Interviewer: The target is a fungal lysozyme: MRSSIFISAISFLPAALAAPMQISARDCVGPDVNPATIALIKEFEGFVPAPAPDPVGLPTVGYGHLCQSKNCGEVGFPFPLTEDTATQLLIQDVKAPQQTITLKTADGVHLNENQYGALVSWTFNVGPGNVATSSLLQRLNALEDVNTVLREELPQWKYGGGKVLPGLVRRRAAEVALGETASDVPALPVAC

The starting design is a 90-residue minibinder: QRRPGPGDAAQDREDARRLFDRLPPEEKERLRRLAAEAADLEAKRRIARAYRQSVQSLSPAERRELLRSASPGEISARIRELFEEALRRQ

Here is the predicted structure of the unmutated complex.
Amino acid sequence: MRSSIFISAISFLPAALAAPMQISARDCVGPDVNPATIALIKEFEGFVPAPAPDPVGLPTVGYGHLCQSKNCGEVGFPFPLTEDTATQLLIQDVKAPQQTITLKTADGVHLNENQYGALVSWTFNVGPGNVATSSLLQRLNALEDVNTVLREELPQWKYGGGKVLPGLVRRRAAEVALGETASDVPALPVAC
Amino acid sequence: QRRPGPGDAAQDREDARRLFDRLPPEEKERLRRLAAEAADLEAKRRIARAYRQSVQSLSPAERRELLRSASPGEISARIRELFEEALRRQ
Repeated sequence: MRSSIFISAISFLPAALAAPMQISARDCVGPDVNPATIALIKEFEGFVPAPAPDPVGLPTVGYGHLCQSKNCGEVGFPFPLTEDTATQLLIQDVKAPQQTITLKTADGVHLNENQYGALVSWTFNVGPGNVATSSLLQRLNALEDVNTVLREELPQWKYGGGKVLPGLVRRRAAEVALGETASDVPALPVAC
Repeated sequence: QRRPGPGDAAQDREDARRLFDRLPPEEKERLRRLAAEAADLEAKRRIARAYRQSVQSLSPAERRELLRSASPGEISARIRELFEEALRRQ
């Protein structure tokens, strides 16, 4: 008497159920721009070694860094910045423009590092909203010839206040020249 | 054709500062308040960009003439129109 021992341990341990890791669009920053791109941005932004208000009172430092706080407390380098630490700050700041170009270009678009850098420099200057709605991106994503699109579209971004700005004309020309510089180093597409 | 250099960006920044300092006190306060009260960092960037573009729409010669001989009211009239247009088009 006493015959009830349940052994109903059907242990199906499924093979580890790690779904393929999904990288969210927010996490895909894209490749780092090359030194030629950084040099172009530095040329047109200029250097501010310590936190200072711009004319409208917004705290700025480095190469076009708009601070999140009055004392620029988010900046991970001591003040005054050196050329080197300001360059490192700029490398951090271009992550958002890099992500914009990376996520907004279709996977069929192939960009070398110079074409990519030209677009990142443009995005840094004009802002992600303007880039997202641009005919430039539309033509790239239609798989038009990349250098033709850069040469025809970048120069259109020369206006401020409804007027042609000579500084923007020069900046766009420098970005076209960068993008037209031949390179065998690929930048996009990347897996996102 | 001269390539832009670090000196050009520094000069544009200095001219923007000098012209701003010549604005009437109430206009300076208005622009600073607009920037400070902007909803987020991108909105603040749009305001700062609009002011820089208003100055950049003036040639270096025009900037020098304004700084040399214009009243604060004349500078304000010129900058305000350019600023409002630049802001509207962003």

How does it sit?

Designer: Helices 1 to 3 gather around the target's Pro55 and Val56, using Phe20, Arg32, Ala35 and Tyr51. Helix 3 also reaches target Leu66 and Asn125 and, with helix 5, meets the loop from Gly160 to Leu165. Every structure and outcome here is a computed prediction, with no lab measurement behind it.

Interviewer: Binder Pro6, in the opening loop, grazes target Glu43, and Leu31 on helix 2 grazes Val56. Is P6E/L31V worth it?

Designer: Probably, yes. A gain in binding is predicted, so this becomes the parent sequence. Val31 rests against Val56, Glu6 still only brushes Glu43, and binder Pro4 leaves Arg170. The closer hydrophobic contact may help, but neither swap is tested alone.

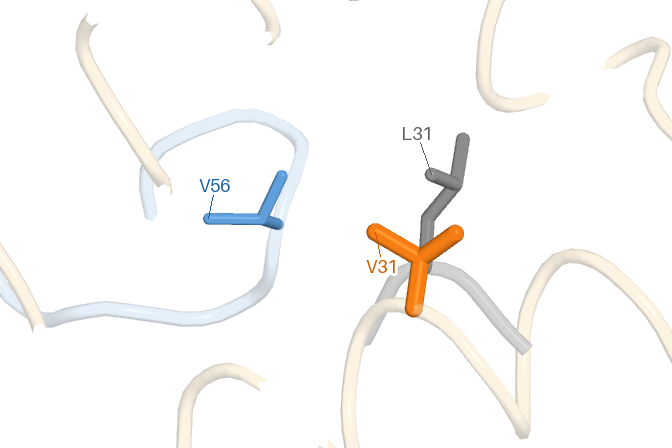
L31V beside target Val56, with the old side chain gray, the new one orange and target residues blue. Only one of the repeated predictions is pictured each time, with dashes for its possible hydrogen bonds; only those that persist from model to model count as bonds in the text.

Interviewer: Binder Glu42 on helix 3 lies against target Pro128, Ala86 on helix 5 skims Gly161, and Gln1 has no lasting contact. Which binds more strongly, Q1D/E42D/A86G or the parent sequence?

Designer: The variant appears stronger in the prediction, and all three swaps carry forward. The shorter Asp42 only brushes Pro128, while Asp1 and Gly86 hold nothing, so the contacts don't explain the gain.

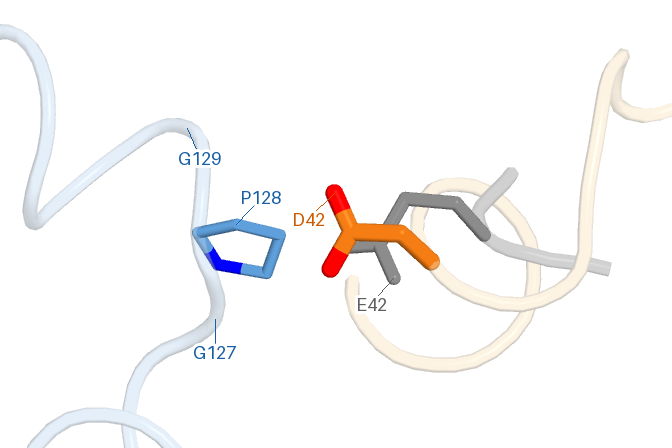
E42D beside target Gly127, Pro128 and Gly129.

Interviewer: Binder Val31 rests on target Val56, and Ala43 on helix 3 has no regular partner. Does V31L/A43E undermine what the parent sequence does well?

Designer: Yes, predicted binding falls, and both swaps are dropped. Leu31 hardly reaches Val56, and Glu43 finds no partner. Looser packing could contribute, though the added charge might matter too.

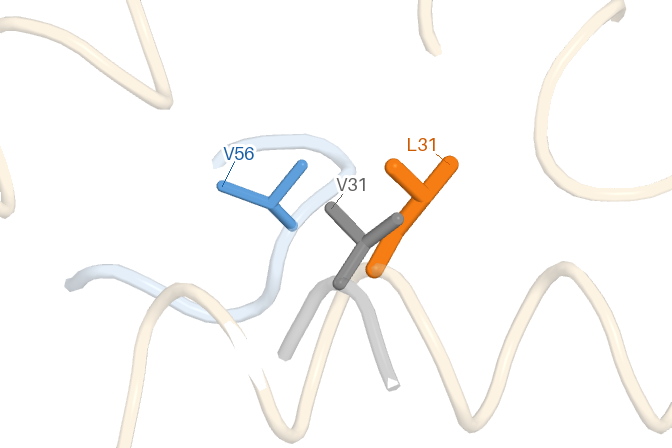
V31L beside target Val56.

Interviewer: Gln90, at the binder's tail, brushes target Asn130. Does Q90F weaken or strengthen the association?

Designer: It is predicted to weaken it, so Gln90 stays. Phe90 makes no lasting contact. In this setting, a light polar contact seems to be traded for a hydrophobic ring with nowhere to settle.

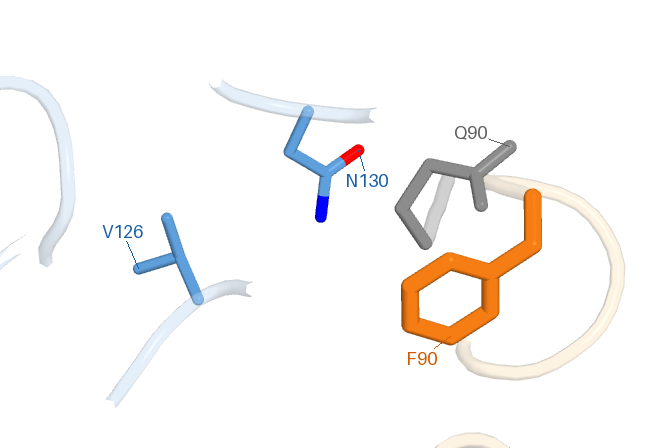
Q90F with target Val126 and Asn130.

Interviewer: On binder helix 1, Ala9 holds nothing, and by now neither does Arg13. Does A9R/R13M cost us any binding?

Designer: No, it gains predicted binding, and both swaps are kept. Arg9 lies against target Glu45 and hydrogen-bonds to its backbone, while Met13 settles on Pro55. A long hydrogen-bond donor suits an exposed backbone carbonyl, and methionine suits proline's nonpolar ring, so either or both may help.

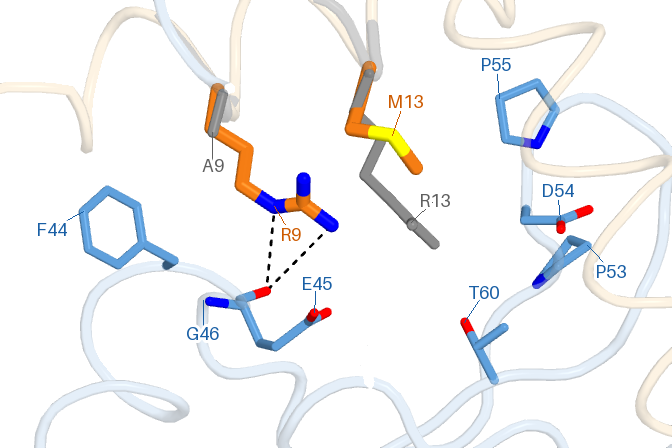
A9R/R13M with nearby target residues, including Glu45 and Pro55.

Interviewer: Binder Ala48 on helix 3 lightly touches target Asp54, Val56 and Leu58. A48V: good idea or bad?

Designer: Bad idea here; predicted binding drops sharply, so Ala48 stays. Val48 skims Asp54, Val56 and Gly57. Binder Arg32 gains a hydrogen bond to the Pro55 backbone, but Met13 and Ala16 lose Pro55, and Ala35 loses Leu58. The branched side chain may shift how the helices sit, without enough in this sequence to compensate.

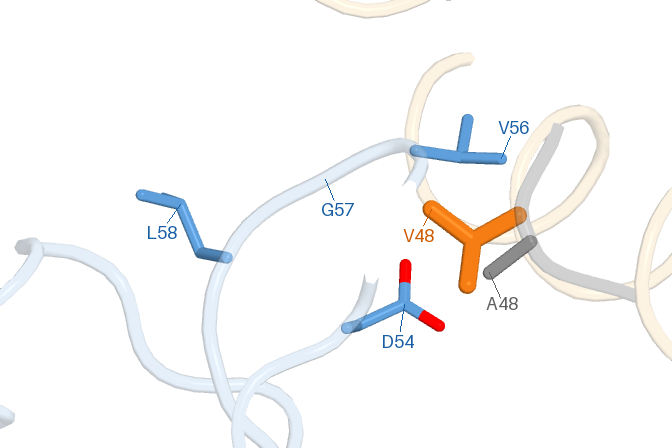
A48V with target Asp54, Val56, Gly57 and Leu58.

Interviewer: Binder Phe20 on helix 1 leans on target Val56. On helix 3, Leu41 meets Leu66, and Tyr51 covers Pro55 and Val56. Is F20P/L41I/Y51R worth it?

Designer: Probably not; binding is predicted to fall steeply, and the parent sequence stands. The variant can't be placed reliably, so there are no new contacts to read. Plausibly, proline disrupts helix 1 and losing the aromatic rings uncovers a hydrophobic patch, but the blame can't be divided.

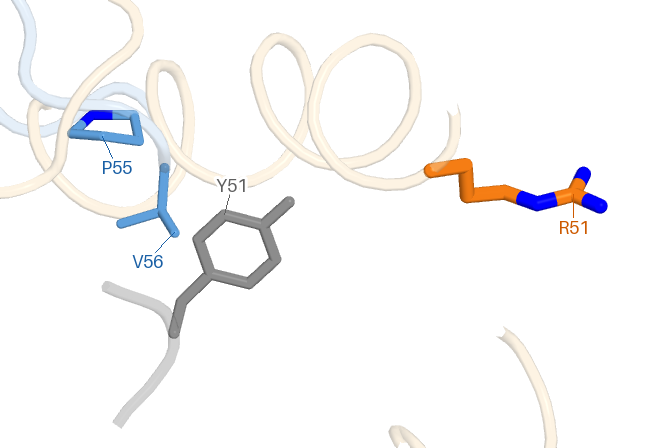
Y51R near target Pro55 and Val56, with the variant laid onto the earlier design's pose.

Interviewer: Binder Met13 sits on target Pro55. On helix 3, Gln53 meets Gly160 and Leu165, and Gln56 also meets Leu165. How does M13P/Q53M/Q56L rank against the parent sequence?

Designer: The parent sequence is predicted to bind far more strongly, and it stays. No dependable bound arrangement emerges. Proline may break helix 1, or the target loop may prefer polar neighbours to greasy ones.

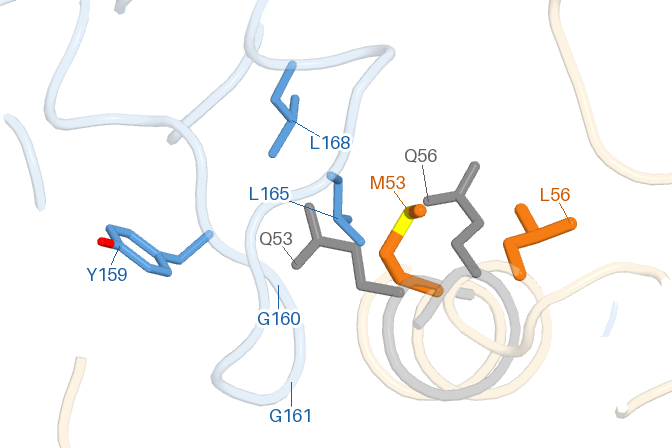
Q53M/Q56L near target Gly160 and Leu165, with the variant laid onto the earlier design's pose.

Interviewer: Binder Val31 rests on target Val56, Ala48 grazes Asp54, Val56 and Leu58, and Gln90 brushes Asn130. Does V31L/A48V/Q90F undermine the parent sequence?

Designer: No, the prediction says it builds on it, and all three carry forward. Leu31 now packs against Val56, Val48 skims Asp54 and Gly57, and Phe90 brushes Gln156 and Tyr159. Binder Arg32 lies on Val56 and bonds to the Pro55 backbone, while Asp42 bonds to the Gly129 backbone. Met13, Ala16 and Ala35 lose the same contacts as with A48V alone.

Each of these swaps was in a losing design earlier. Together they may support a slightly different seating, so their value seems to depend on the surrounding sequence.

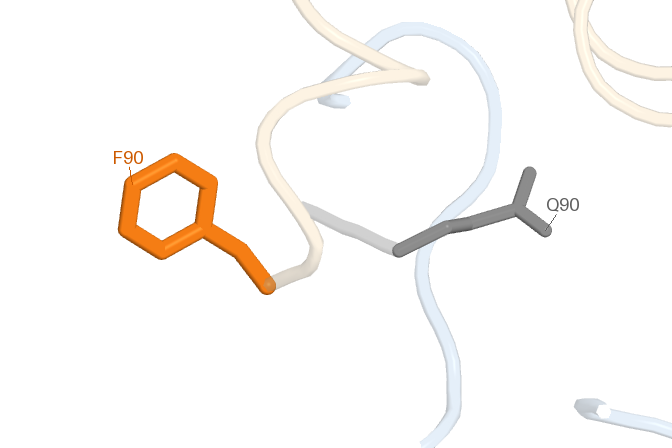
Q90F, with the old binder laid onto the new pose and no target residue close enough to draw.

Interviewer: Binder Asp1 has no regular partner. Asp42 now lies against target Gly127 and Pro128, besides bonding to Gly129. Does D1A/D42G weaken or strengthen the association?

Designer: It weakens it greatly in the prediction, leaving no trustworthy placement, and is dropped. I suspect D42G, since glycine has no carboxylate to accept a backbone hydrogen bond and tends to loosen helices. It isn't tested alone, though.

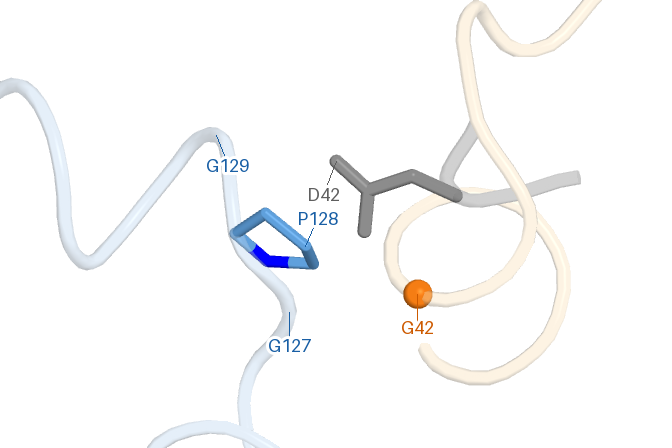
D42G beside target Gly127, Pro128 and Gly129.

Interviewer: Binder Pro4, in the opening loop, only grazes target Arg170. Does P4A cost anything?

Designer: No cost; predicted binding holds about level. With no gain, Pro4 stays. Ala4 has no lasting contact, which suggests that the light touch contributes little.

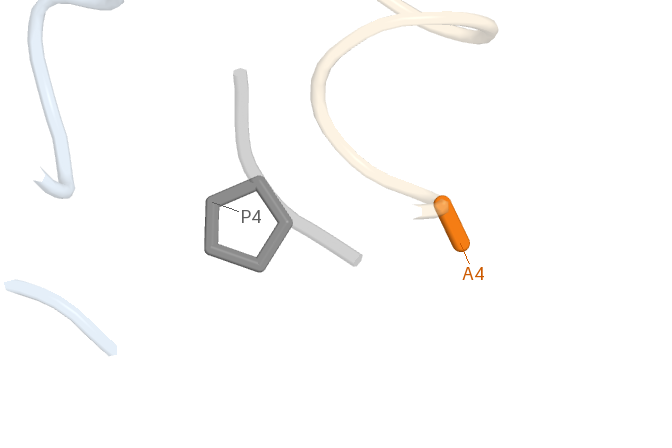
P4A, with the old binder laid onto the new pose and no target residue close enough to draw.

Interviewer: Asp1, at the binder's tip, still holds nothing. D1W: good idea or bad?

Designer: Good idea; predicted affinity rises, and Trp1 joins the parent sequence. It makes no steady contact itself. Elsewhere, binder Arg52 gains a hydrogen bond to target Thr60, and Phe90 settles against Asn125 and Val126. The effect looks indirect, and the contacts don't show how it arises.

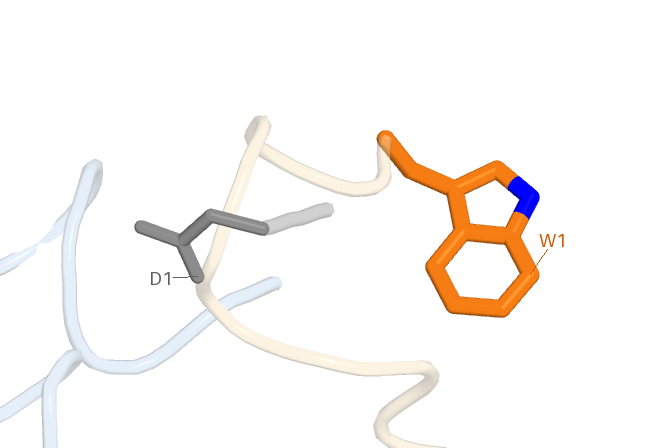
D1W, with the old binder laid onto the new pose and no target residue close enough to draw.

Interviewer: Binder Asp42 holds target Gly127 to Gly129. On helix 5, Leu82 lies on Gly161, and Glu85 on Gly161 and Gly162. Is D42N/L82D/E85W worth it?

Designer: Probably not; a large loss is predicted, with no reliable placement, so none is kept. Asparagine removes the charge at 42, aspartate replaces a nonpolar contact at 82, and tryptophan may crowd the glycine loop. Any of these could be responsible.

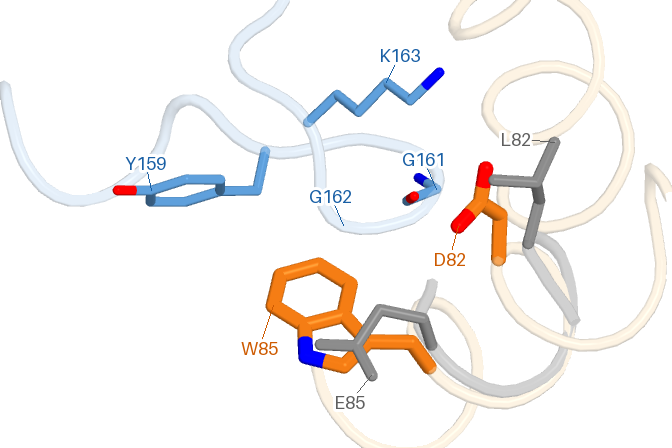
L82D/E85W near target Gly161 and Gly162, with the variant laid onto the earlier design's pose.

Interviewer: On binder helix 3, Arg46 brushes target Asn130. Ser57 lies against Lys163 and hydrogen-bonds to it through its own backbone. Which binds more strongly, R46K/S57R or the parent sequence?

Designer: The parent sequence, by a wide predicted margin, so it stays. The variant's position is uncertain. Arg57 would put bulk and positive charge beside Lys163, already near binder Arg78. That seems the likelier problem, though R46K can't be cleared.

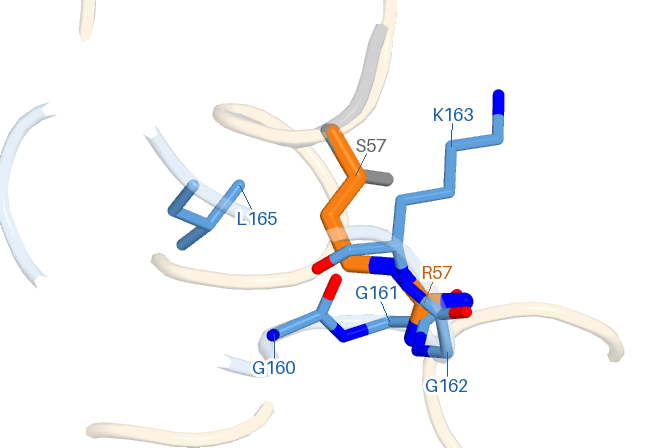
S57R near target Lys163, with the variant laid onto the earlier design's pose.

Interviewer: Binder Ile47 on helix 3 grazes target Val56. Arg89, in the tail, rests on Tyr159 and hydrogen-bonds to it. Does I47M/R89M undermine the parent sequence?

Designer: Yes, severely in the prediction, and it is discarded. No convincing complex forms. Methionine can't reproduce arginine's hydrogen bond, which may explain it, although Met47 could also disturb the binder's own packing.

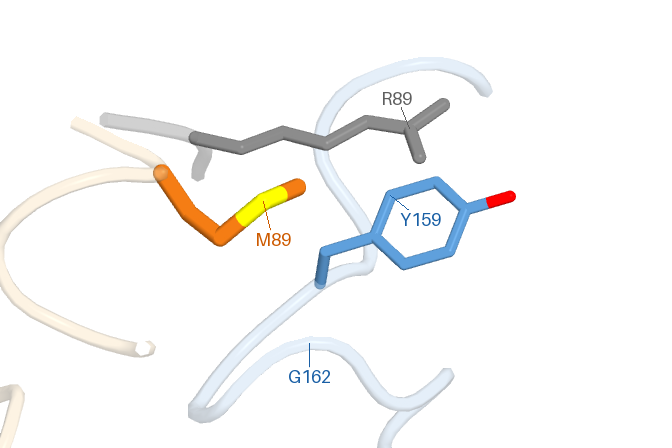
R89M with target Tyr159 and Gly162.

Interviewer: On binder helix 3, Lys44 brushes target Leu66, Gln53 lies against Gly160 and Leu165, and Gln56 skims Leu165. Does K44P/Q53M/Q56N weaken or strengthen the association?

Designer: It is predicted to weaken it greatly, so the parent sequence stands. Again the binder can't be placed with confidence. Proline could distort this central helix. Q53M has now been in two failing designs, but both also added a proline, so its own effect is unclear.

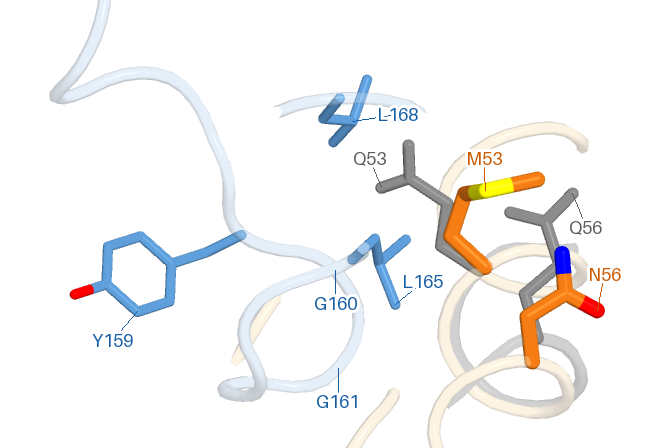
Q53M/Q56N near target Gly160 and Leu165, with the variant laid onto the earlier design's pose.

Interviewer: Binder Arg89 holds target Tyr159, and Phe90 nestles among Asn125, Val126, Trp157 and Leu168. Does R89M/F90Y cost us binding?

Designer: Yes, much of the predicted binding is lost, and neither swap is kept. Met89 lets go of Tyr159, and Tyr90 only brushes Trp157 and Tyr159. Binder Arg49 picks up Val126 and the Asn125 backbone, and Gln56 settles on Leu165, apparently without compensating. The lost hydrogen bond may matter, as may adding a hydroxyl at a largely hydrophobic site.

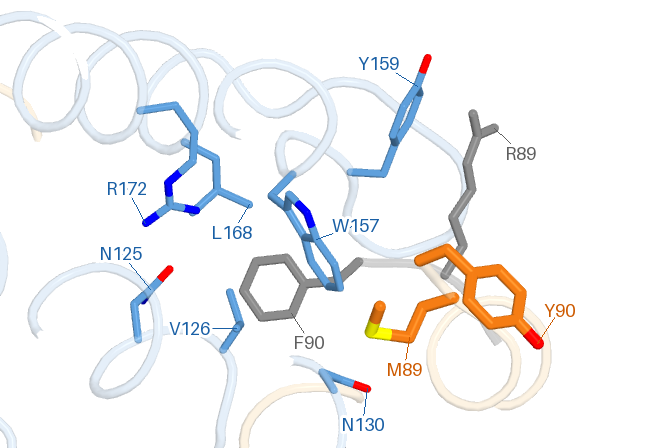
R89M/F90Y with nearby target residues, including Val126, Trp157, Tyr159 and Leu168.

Interviewer: Which design comes out best overall?

Designer: The one that gained Trp1, with a confidently modelled interface and far better predicted binding than the start. It carries Q1W/P6E/A9R/R13M/E42D/A48V/A86G/Q90F, with Leu31 restored: WRRPGEGDRAQDMEDARRLFDRLPPEEKERLRRLAAEAADLDAKRRIVRAYRQSVQSLSPAERRELLRSASPGEISARIRELFEEGLRRF

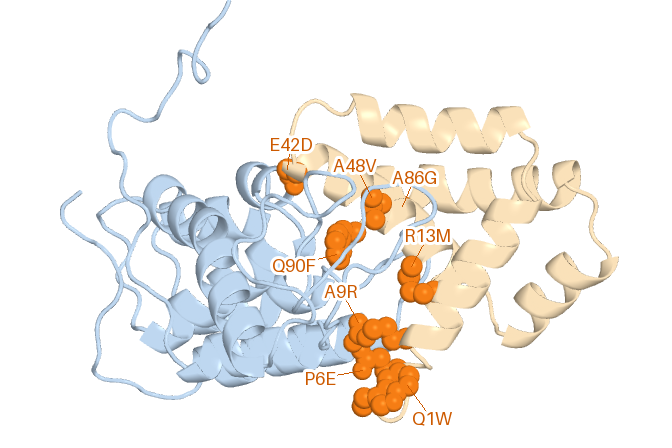
The whole final complex, with the target pale blue, the binder pale orange and side chains that differ from the start as orange spheres.

Interviewer: So what does this target want from a binder?

Designer: The predictions favor hydrophobic cover for target Pro55 and Val56, supplied by binder Phe20, Leu31, Ala35 and Tyr51. They also favor backbone hydrogen bonds: binder Arg9 to Glu45, Arg32 to Pro55, Arg45 to Gly64 and Asp42 to Gly129. Binder Arg3 and Arg52 add salt bridges to target Glu43 and Asp54.

Along the target's Gly160 to Leu165 loop, they favor keeping binder Gln53, a small Ser57, a nonpolar Leu82 and Glu85. At the tail, they favor arginine at 89 for target Tyr159, and phenylalanine at 90 once it can reach Val126, Trp157 and Leu168.

They disfavor designs that put proline in helices, strip the aromatic cover, remove Asp42 or Arg89, or add bulk and positive charge beside target Lys163. Those warnings come from grouped swaps, so no single cause is established. Positions 31, 48 and 90 are best judged together, since swaps that lose in one setting can be predicted to win in combination.